# Designing an antibody against an MmcQ/YjbR family protein

The target is an MmcQ/YjbR family DNA-binding protein from Myxococcota.

Target sequence: MLAKAREVCLAQPEATEQIAWGEPTWRLGGKLFAQFDDHHHGGEHVSIWLPAPEGAQGALIDAEPEHIWRPPYVGHLGWIAVKLDTDPPWPMVEALVAQAHQLIASKQKPKRVTASRPTTRRRRS

Starting antibody Fv, numbered sequentially along each chain: VH: EVQLLESGGRLVQPGGSLTLSCAASGFTFSDSTMSWLRQAPGKGLEWVSGILAKFGYAYYAASVKGRFTISRDNSKNTLYLQMNSLTADDTAVYYCAKSTEGSKITNYFQYWGQGTLVTVSS VL: DIQMTQSPSTLSASVGDRVNITCRASQSISDYLAWYQQKPGKAPKFLMYKVSNLHTGVPSRFSGSGSGTEFTLTISSLQPDDFATYYCQHYTIFFSTFGQGTKVEIK

Predicted starting complex, target first:
Amino acid sequence: MLAKAREVCLAQPEATEQIAWGEPTWRLGGKLFAQFDDHHHGGEHVSIWLPAPEGAQGALIDAEPEHIWRPPYVGHLGWIAVKLDTDPPWPMVEALVAQAHQLIASKQKPKRVTASRPTTRRRRS
Amino acid sequence: EVQLLESGGRLVQPGGSLTLSCAASGFTFSDSTMSWLRQAPGKGLEWVSGILAKFGYAYYAASVKGRFTISRDNSKNTLYLQMNSLTADDTAVYYCAKSTEGSKITNYFQYWGQGTLVTVSS
Amino acid sequence: DIQMTQSPSTLSASVGDRVNITCRASQSISDYLAWYQQKPGKAPKFLMYKVSNLHTGVPSRFSGSGSGTEFTLTISSLQPDDFATYYCQHYTIFFSTFGQGTKVEIK
Repeated sequence: MLAKAREVCLAQPEATEQIAWGEPTWRLGGKLFAQFDDHHHGGEHVSIWLPAPEGAQGALIDAEPEHIWRPPYVGHLGWIAVKLDTDPPWPMVEALVAQAHQLIASKQKPKRVTASRPTTRRRRS
Repeated sequence: EVQLLESGGRLVQPGGSLTLSCAASGFTFSDSTMSWLRQAPGKGLEWVSGILAKFGYAYYAASVKGRFTISRDNSKNTLYLQMNSLTADDTAVYYCAKSTEGSKITNYFQYWGQGTLVTVSS
Repeated sequence: DIQMTQSPSTLSASVGDRVNITCRASQSISDYLAWYQQKPGKAPKFLMYKVSNLHTGVPSRFSGSGSGTEFTLTISSLQPDDFATYYCQHYTIFFSTFGQGTKVEIK
């Protein structure tokens, strides 16, 4: 489960992995687009937590109630949790990860050259 | 140019079954997310079902889940909708539609067929 | 469940008029909203996505605005080709919900 989730998340453009709260997280420009949860929050399941577009959480849960539910802590922000130990269709998981990544990408500000920190770092593809 | 042509609509008795087809051309069918939508006579638009590109994950509106099955045959560039347990509420023109390819949030419909009429009446 | 409500249901206008059609969501949908035009006996035509991004070939007299729960389609100077029914749509990766439509007819 973790190995496949890692593969799917790291396949996203410019994705990086950082361990937080003892679990892998996947980020774009330092901002979280996916978080692995292996029973650390009192849950009965191994899951991946993903941001979802505003208004989508309820529709996604209603569509796949066996696999998708509301996570603790970030559920009030419209995030979803995808249960990985329920044998979800992995094309669905991949699509939800890609959606989460695109959502975070759309919130990134255009990079400006400023006097405060010149850099030669290229944007990673 | 993108072309979508629905077929198979006809008069069906309540409780009956029917399969609709949509022939697609002018784009790489296997790379596109496809949907069925419907419009009851004199009423608005309703999304019915979609199927992802590549892996064929299917998803449904609550009103049809368990009764309808969307499928695709990428070798024939054809989308299908198997409809079971039909009721009068399923009477509509059914449209085949193509979503945008690429990285955007999808499930809006850039290209539509002309529709096929399904009538469920005793 | 998100519900999309359009107003007015029917609008009478003359060629050259500025037309506004309102779409309201029962809860915030950010900017995940599309608009469609439909003429009798024809399939819907896609106009724009993400509130205001016009589809190729859509005349510039069409524009969209709004965010969150309230959205407007504007036709700046109504043309004869624009008499039709207009639908708004909320969309996600797997789901969509349409408004009930607004019919724009000749005064």

All structures and binding outcomes here are computational predictions, and none comes from an experiment.

## Light-chain CDR-L1 and CDR-L3

The first design puts histidine in place of light-chain Ser30 and threonine in place of light-chain Ile93, and computed binding goes down. Originally, Ser30 in CDR-L1 rests against target Glu54, while Ile93 in CDR-L3 lies against Ala95 and Gln99 on a target helix. The altered antibody cannot be placed on the target with confidence. Threonine offers that helix less nonpolar surface, but the bulkier histidine could equally be responsible.

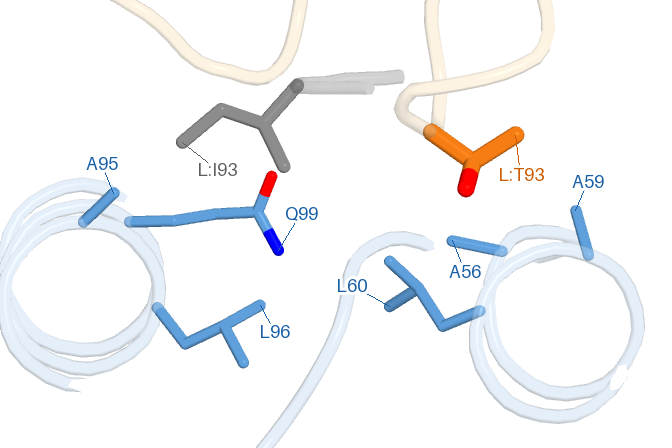
Threonine in place of light-chain Ile93, overlaid on the earlier pose near target Ala95 and Gln99, with the old side chain gray, the new one orange and target residues blue. Each close-up shows one of several predicted models, with close polar atoms joined by dashes; only those that persist from model to model count as bonds in the text.

Valine in place of light-chain Thr92 also comes out behind the starting antibody in the prediction. Thr92 sits against target Ala56, and with valine no reliable binding position emerges. The two side chains are nearly the same size, which suggests that the hydroxyl matters, although it shows no hydrogen bond to the target.

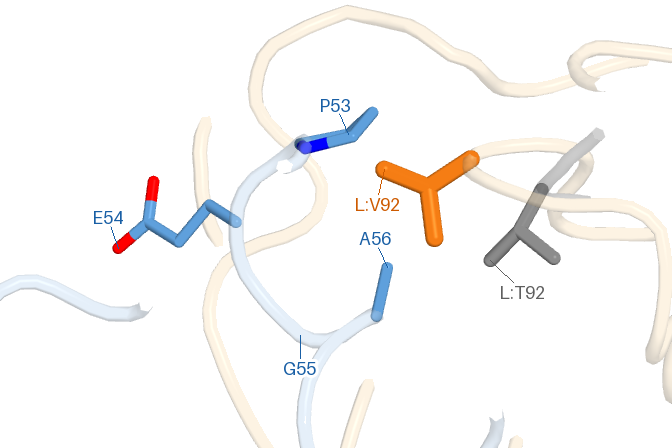
Valine in place of light-chain Thr92, overlaid on the earlier pose beside target Gly55 and Ala56.

## CDR-H1, CDR-H2 and CDR-L2

With tyrosine in place of heavy-chain Ser32 and arginine in place of heavy-chain Lys54, computed binding goes up. Neither position, in CDR-H1 and CDR-H2 respectively, keeps a consistent contact with the target before or after, so the contacts do not explain the gain. Both changes are carried forward in the working design, the best so far and the basis for comparison.

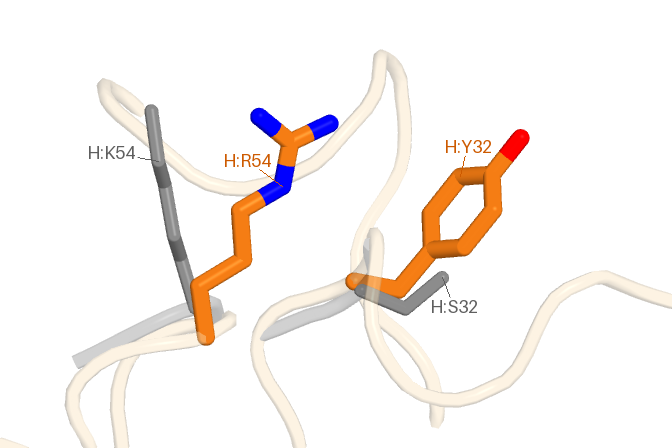
Tyrosine in place of heavy-chain Ser32 and arginine in place of heavy-chain Lys54, with the earlier antibody overlaid on the new pose.

Phenylalanine in place of light-chain Thr56 leaves computed binding about level. This CDR-L2 position has no lasting contact with the target in either form, so the added ring seems to find nothing to hold. The working design keeps threonine.

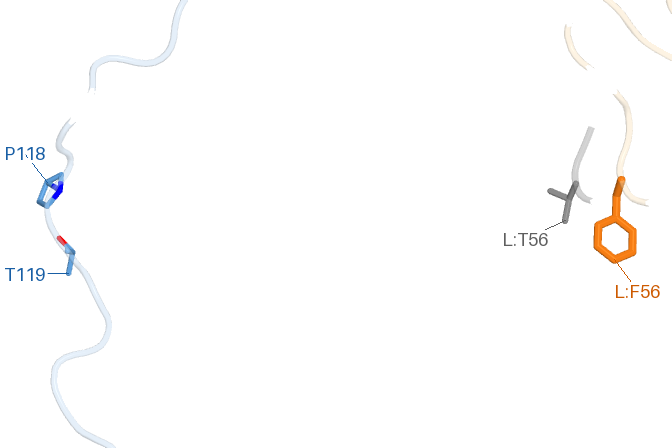
Phenylalanine in place of light-chain Thr56, with target Pro118 and Thr119.

## The aromatic residues of CDR-H2 and CDR-L3

Histidine in place of heavy-chain Tyr57 sends computed binding sharply down. In CDR-H2, this tyrosine does two jobs: it hydrogen-bonds to target Glu64 and lays its ring against target Pro89 and Met92. The histidine version has no dependable fit. Its shorter, more polar side chain probably cannot both reach the glutamate and cover the nonpolar patch.

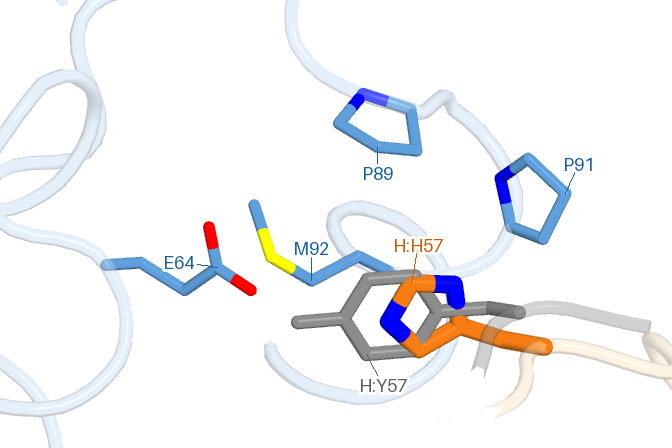
Histidine in place of heavy-chain Tyr57, near target Glu64, Pro89 and Met92.

A design with proline in place of heavy-chain Phe55 and asparagine in place of light-chain His90 comes out far behind in the prediction. Phe55 normally covers target Pro91, while His90 in CDR-L3 only grazes target Glu54 and Gly55. The new complex is too uncertain to interpret. Proline removes an aromatic ring and constrains the CDR-H2 backbone, a plausible cost, though the asparagine may contribute.

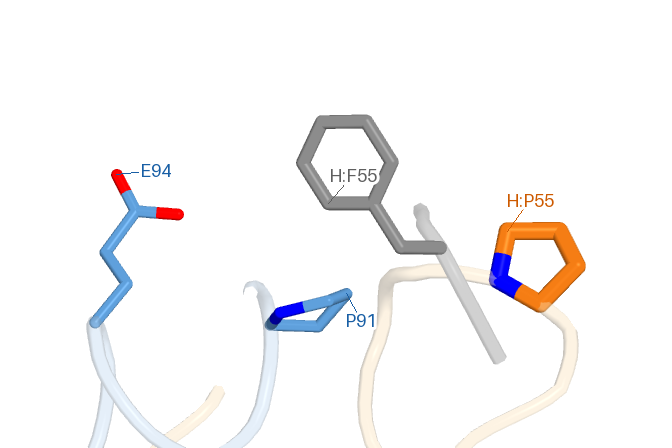
Proline in place of heavy-chain Phe55, overlaid on the earlier pose near target Pro91 and Glu94.

Next come arginine in place of light-chain Ser30 and methionine in place of light-chain Phe94, and computed binding goes down steeply. In the working design, Ser30 touches target Glu54, and Phe94 in CDR-L3 nestles among target Leu60, Met92, Ala95 and Leu96. No convincing arrangement remains after the changes. That hydrophobic helical surface may prefer a rigid ring to flexible methionine, but the arginine's effect cannot be separated out.

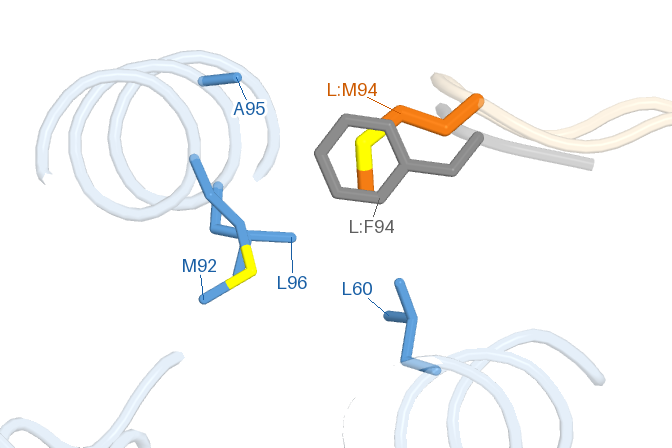
Methionine in place of light-chain Phe94, among target Leu60, Met92, Ala95 and Leu96.

Asparagine in place of light-chain Tyr49, together with tryptophan in place of light-chain Phe94, likewise falls far behind in the prediction. Where this antibody would sit is unclear. Tryptophan may be too large for the hydrophobic site that phenylalanine occupies. Tyr49 is a framework residue with no regular target contact, though replacing it could unsettle neighboring loops.

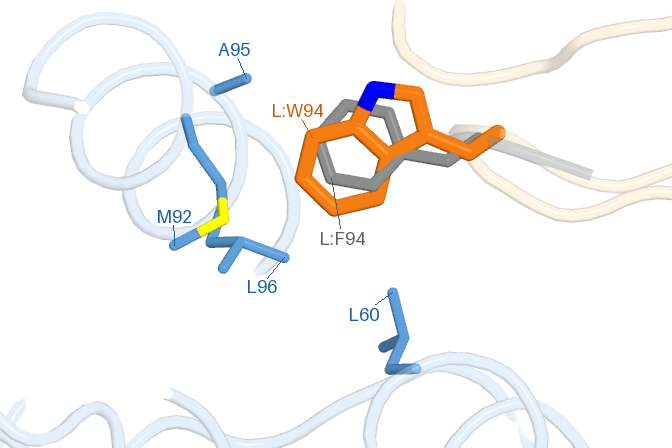
Tryptophan in place of light-chain Phe94, among target Leu60, Met92, Ala95 and Leu96.

## Around target Glu54, Ala56 and Glu64

Glycine in place of light-chain Ser30 comes out ahead in the prediction. Serine presses against target Glu54, whereas glycine only brushes it, so added contact is not the explanation. Removing the side chain may relieve crowding or let CDR-L1 adopt a more suitable backbone shape. Either idea is compatible with the earlier losses involving histidine and arginine here. Gly30 joins the working design.

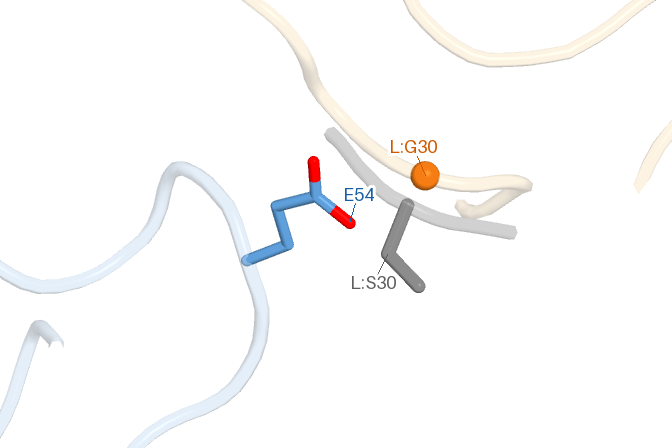
Glycine in place of light-chain Ser30, beside target Glu54.

On this background, valine in place of light-chain Thr92 takes computed binding far down. Threonine still meets target Ala56, and the valine version again has no trustworthy placement. Swapping a hydroxyl for a methyl may disturb polar interactions that shape CDR-L3.

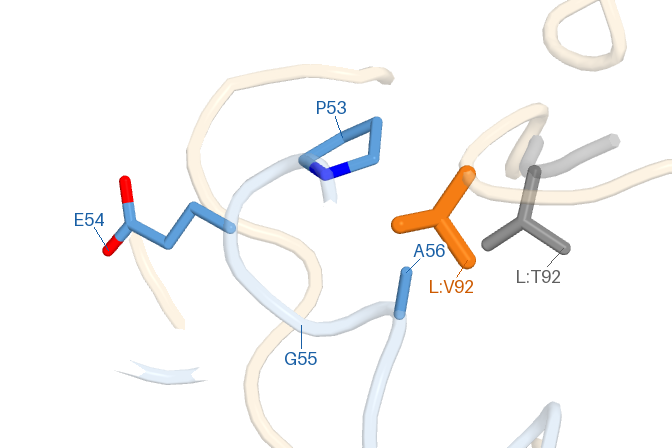
Valine in place of light-chain Thr92, with target Pro53, Glu54, Gly55 and Ala56.

With valine in place of heavy-chain Tyr57, the design comes out far behind in the prediction. Tyrosine's contacts with target Glu64, Pro89 and Met92 give way to a poorly defined complex. Valine is hydrophobic, but it is short and its side chain cannot hydrogen-bond, so it presumably does neither of tyrosine's jobs well.

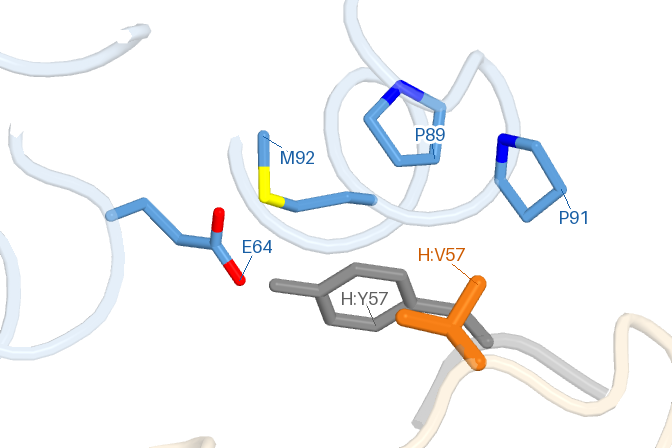
Valine in place of heavy-chain Tyr57, near target Glu64, Pro89 and Met92.

Serine in place of heavy-chain Asp31, paired with valine in place of light-chain Thr92, brings computed binding sharply down. Asp31 in CDR-H1 has no stable target contact, Thr92 adjoins target Ala56, and the changed antibody finds no clear position. Valine alone causes a large drop on this background, so little can be learned about the serine.

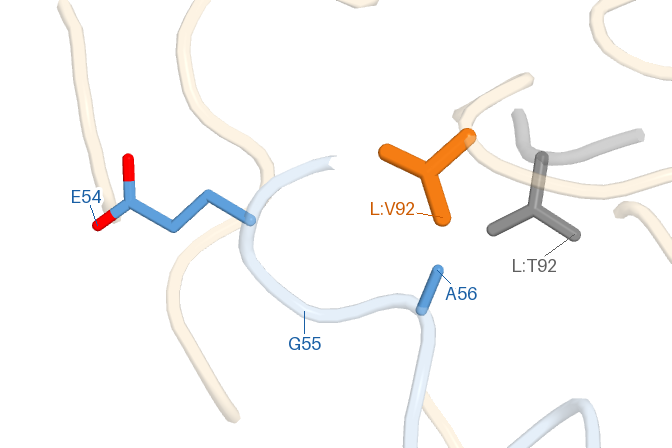
Valine in place of light-chain Thr92, beside target Glu54, Gly55 and Ala56.

## CDR-H3 and CDR-L1

With leucine in place of heavy-chain Ile105 and arginine in place of light-chain Ser28, computed binding goes up. In CDR-H3, leucine lies against target Ala98, Gln99 and Gln102, just as isoleucine does. In CDR-L1, serine's hydrogen bond to target Glu54 becomes a salt bridge from arginine, which still rests against that residue and adds a backbone-to-backbone hydrogen bond with target Gly55.

A positive charge beside the loop's glutamate is an appealing explanation, but leucine may also fit the helix better. Both changes enter the working design.

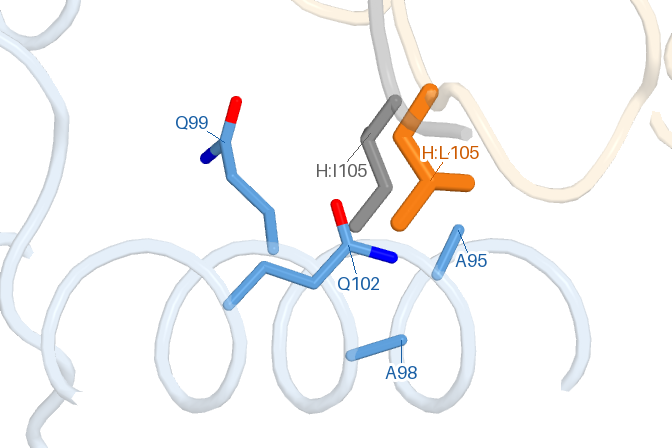
Leucine in place of heavy-chain Ile105, alongside target Ala98, Gln99 and Gln102.

Asparagine in place of heavy-chain Ser103 and glutamate in place of heavy-chain Lys104 leave computed binding essentially unchanged. Position 103 loses its backbone hydrogen bond to target Gln102, while position 104 skims that residue with either charge. This stretch of CDR-H3 seems tolerant, unless the two effects cancel. Neither change is kept.

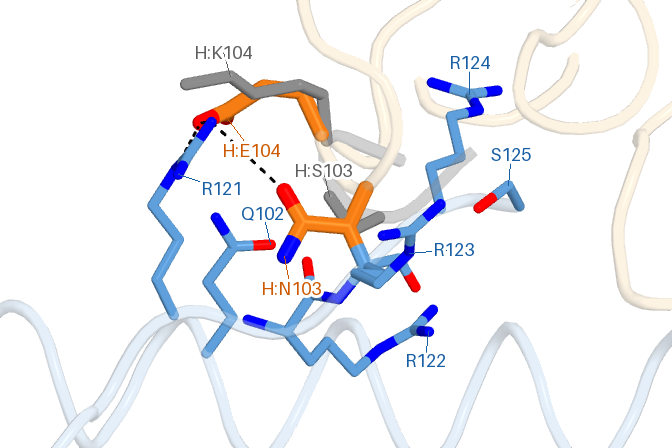
Asparagine in place of heavy-chain Ser103 and glutamate in place of heavy-chain Lys104, with target Gln102 and Arg121 through Ser125.

## Around target Met92

A design carrying arginine in place of light-chain His90 and isoleucine in place of light-chain Phe94 comes out far behind in the prediction. His90 lightly touches target Glu54 and Gly55, and Phe94 covers the hydrophobic patch around target Leu60 and Met92. Their replacements yield no credible complex. Branched isoleucine may cover the patch poorly, or arginine may be hard to accommodate within CDR-L3.

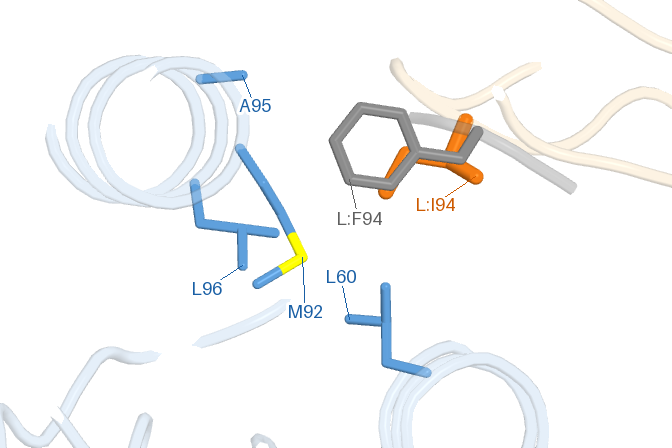
Isoleucine in place of light-chain Phe94, among target Leu60, Met92, Ala95 and Leu96.

With phenylalanine in place of heavy-chain Tyr57 and serine in place of light-chain Arg28, computed binding goes down a long way. The binding position becomes uncertain. Phenylalanine keeps the ring but lacks the hydroxyl for target Glu64, and serine cannot form the salt bridge to target Glu54. Earlier designs dock with Ser28, which points toward the missing hydroxyl, though this design does not isolate it.

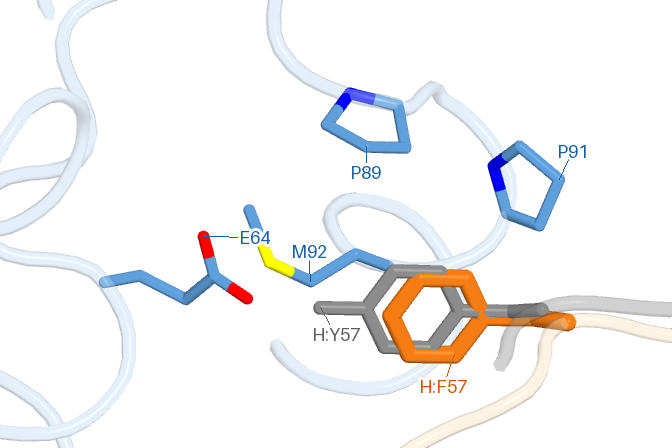
Phenylalanine in place of heavy-chain Tyr57, near target Glu64, Pro89 and Met92.

## What this target wants from a binder

The best design overall carries heavy-chain Tyr32, Arg54 and Leu105 with light-chain Arg28 and Gly30. It comes out far ahead of the start in the prediction, and its interface is modelled with moderate confidence.

Final sequence: VH: EVQLLESGGRLVQPGGSLTLSCAASGFTFSDYTMSWLRQAPGKGLEWVSGILARFGYAYYAASVKGRFTISRDNSKNTLYLQMNSLTADDTAVYYCAKSTEGSKLTNYFQYWGQGTLVTVSS VL: DIQMTQSPSTLSASVGDRVNITCRASQRIGDYLAWYQQKPGKAPKFLMYKVSNLHTGVPSRFSGSGSGTEFTLTISSLQPDDFATYYCQHYTIFFSTFGQGTKVEIK

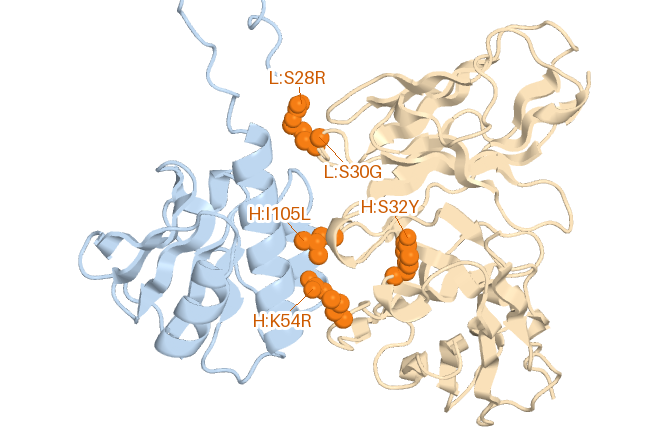
The whole final complex, with the target pale blue, the antibody pale orange and the side chains that differ from the start shown as orange spheres.

The predictions favor aromatic side chains against the target's nonpolar surface. The clearest case is heavy-chain Tyr57, with a ring for target Pro89 and Met92 and a hydroxyl for target Glu64. Light-chain Phe94 on the hydrophobic helical patch, light-chain Ile93 beside it and heavy-chain Phe55 on target Pro91 also look worth keeping, although each is only tested alongside another change.

Along the target's Glu54 loop, they favor threonine at light-chain position 92 and glycine at light-chain position 30, whose backbone hydrogen-bonds to Glu54 in the final model. Positively charged light-chain Arg28 and aliphatic heavy-chain Leu105 are favored as a pair. So are heavy-chain Tyr32 and Arg54, for reasons the contacts do not reveal.

The changes to avoid include some that look conservative. Designs with valine at light-chain position 92, another ring at heavy-chain position 57 or another hydrophobic residue at light-chain position 94 all lose predicted binding, which suggests that these sites need a close match in both shape and polarity.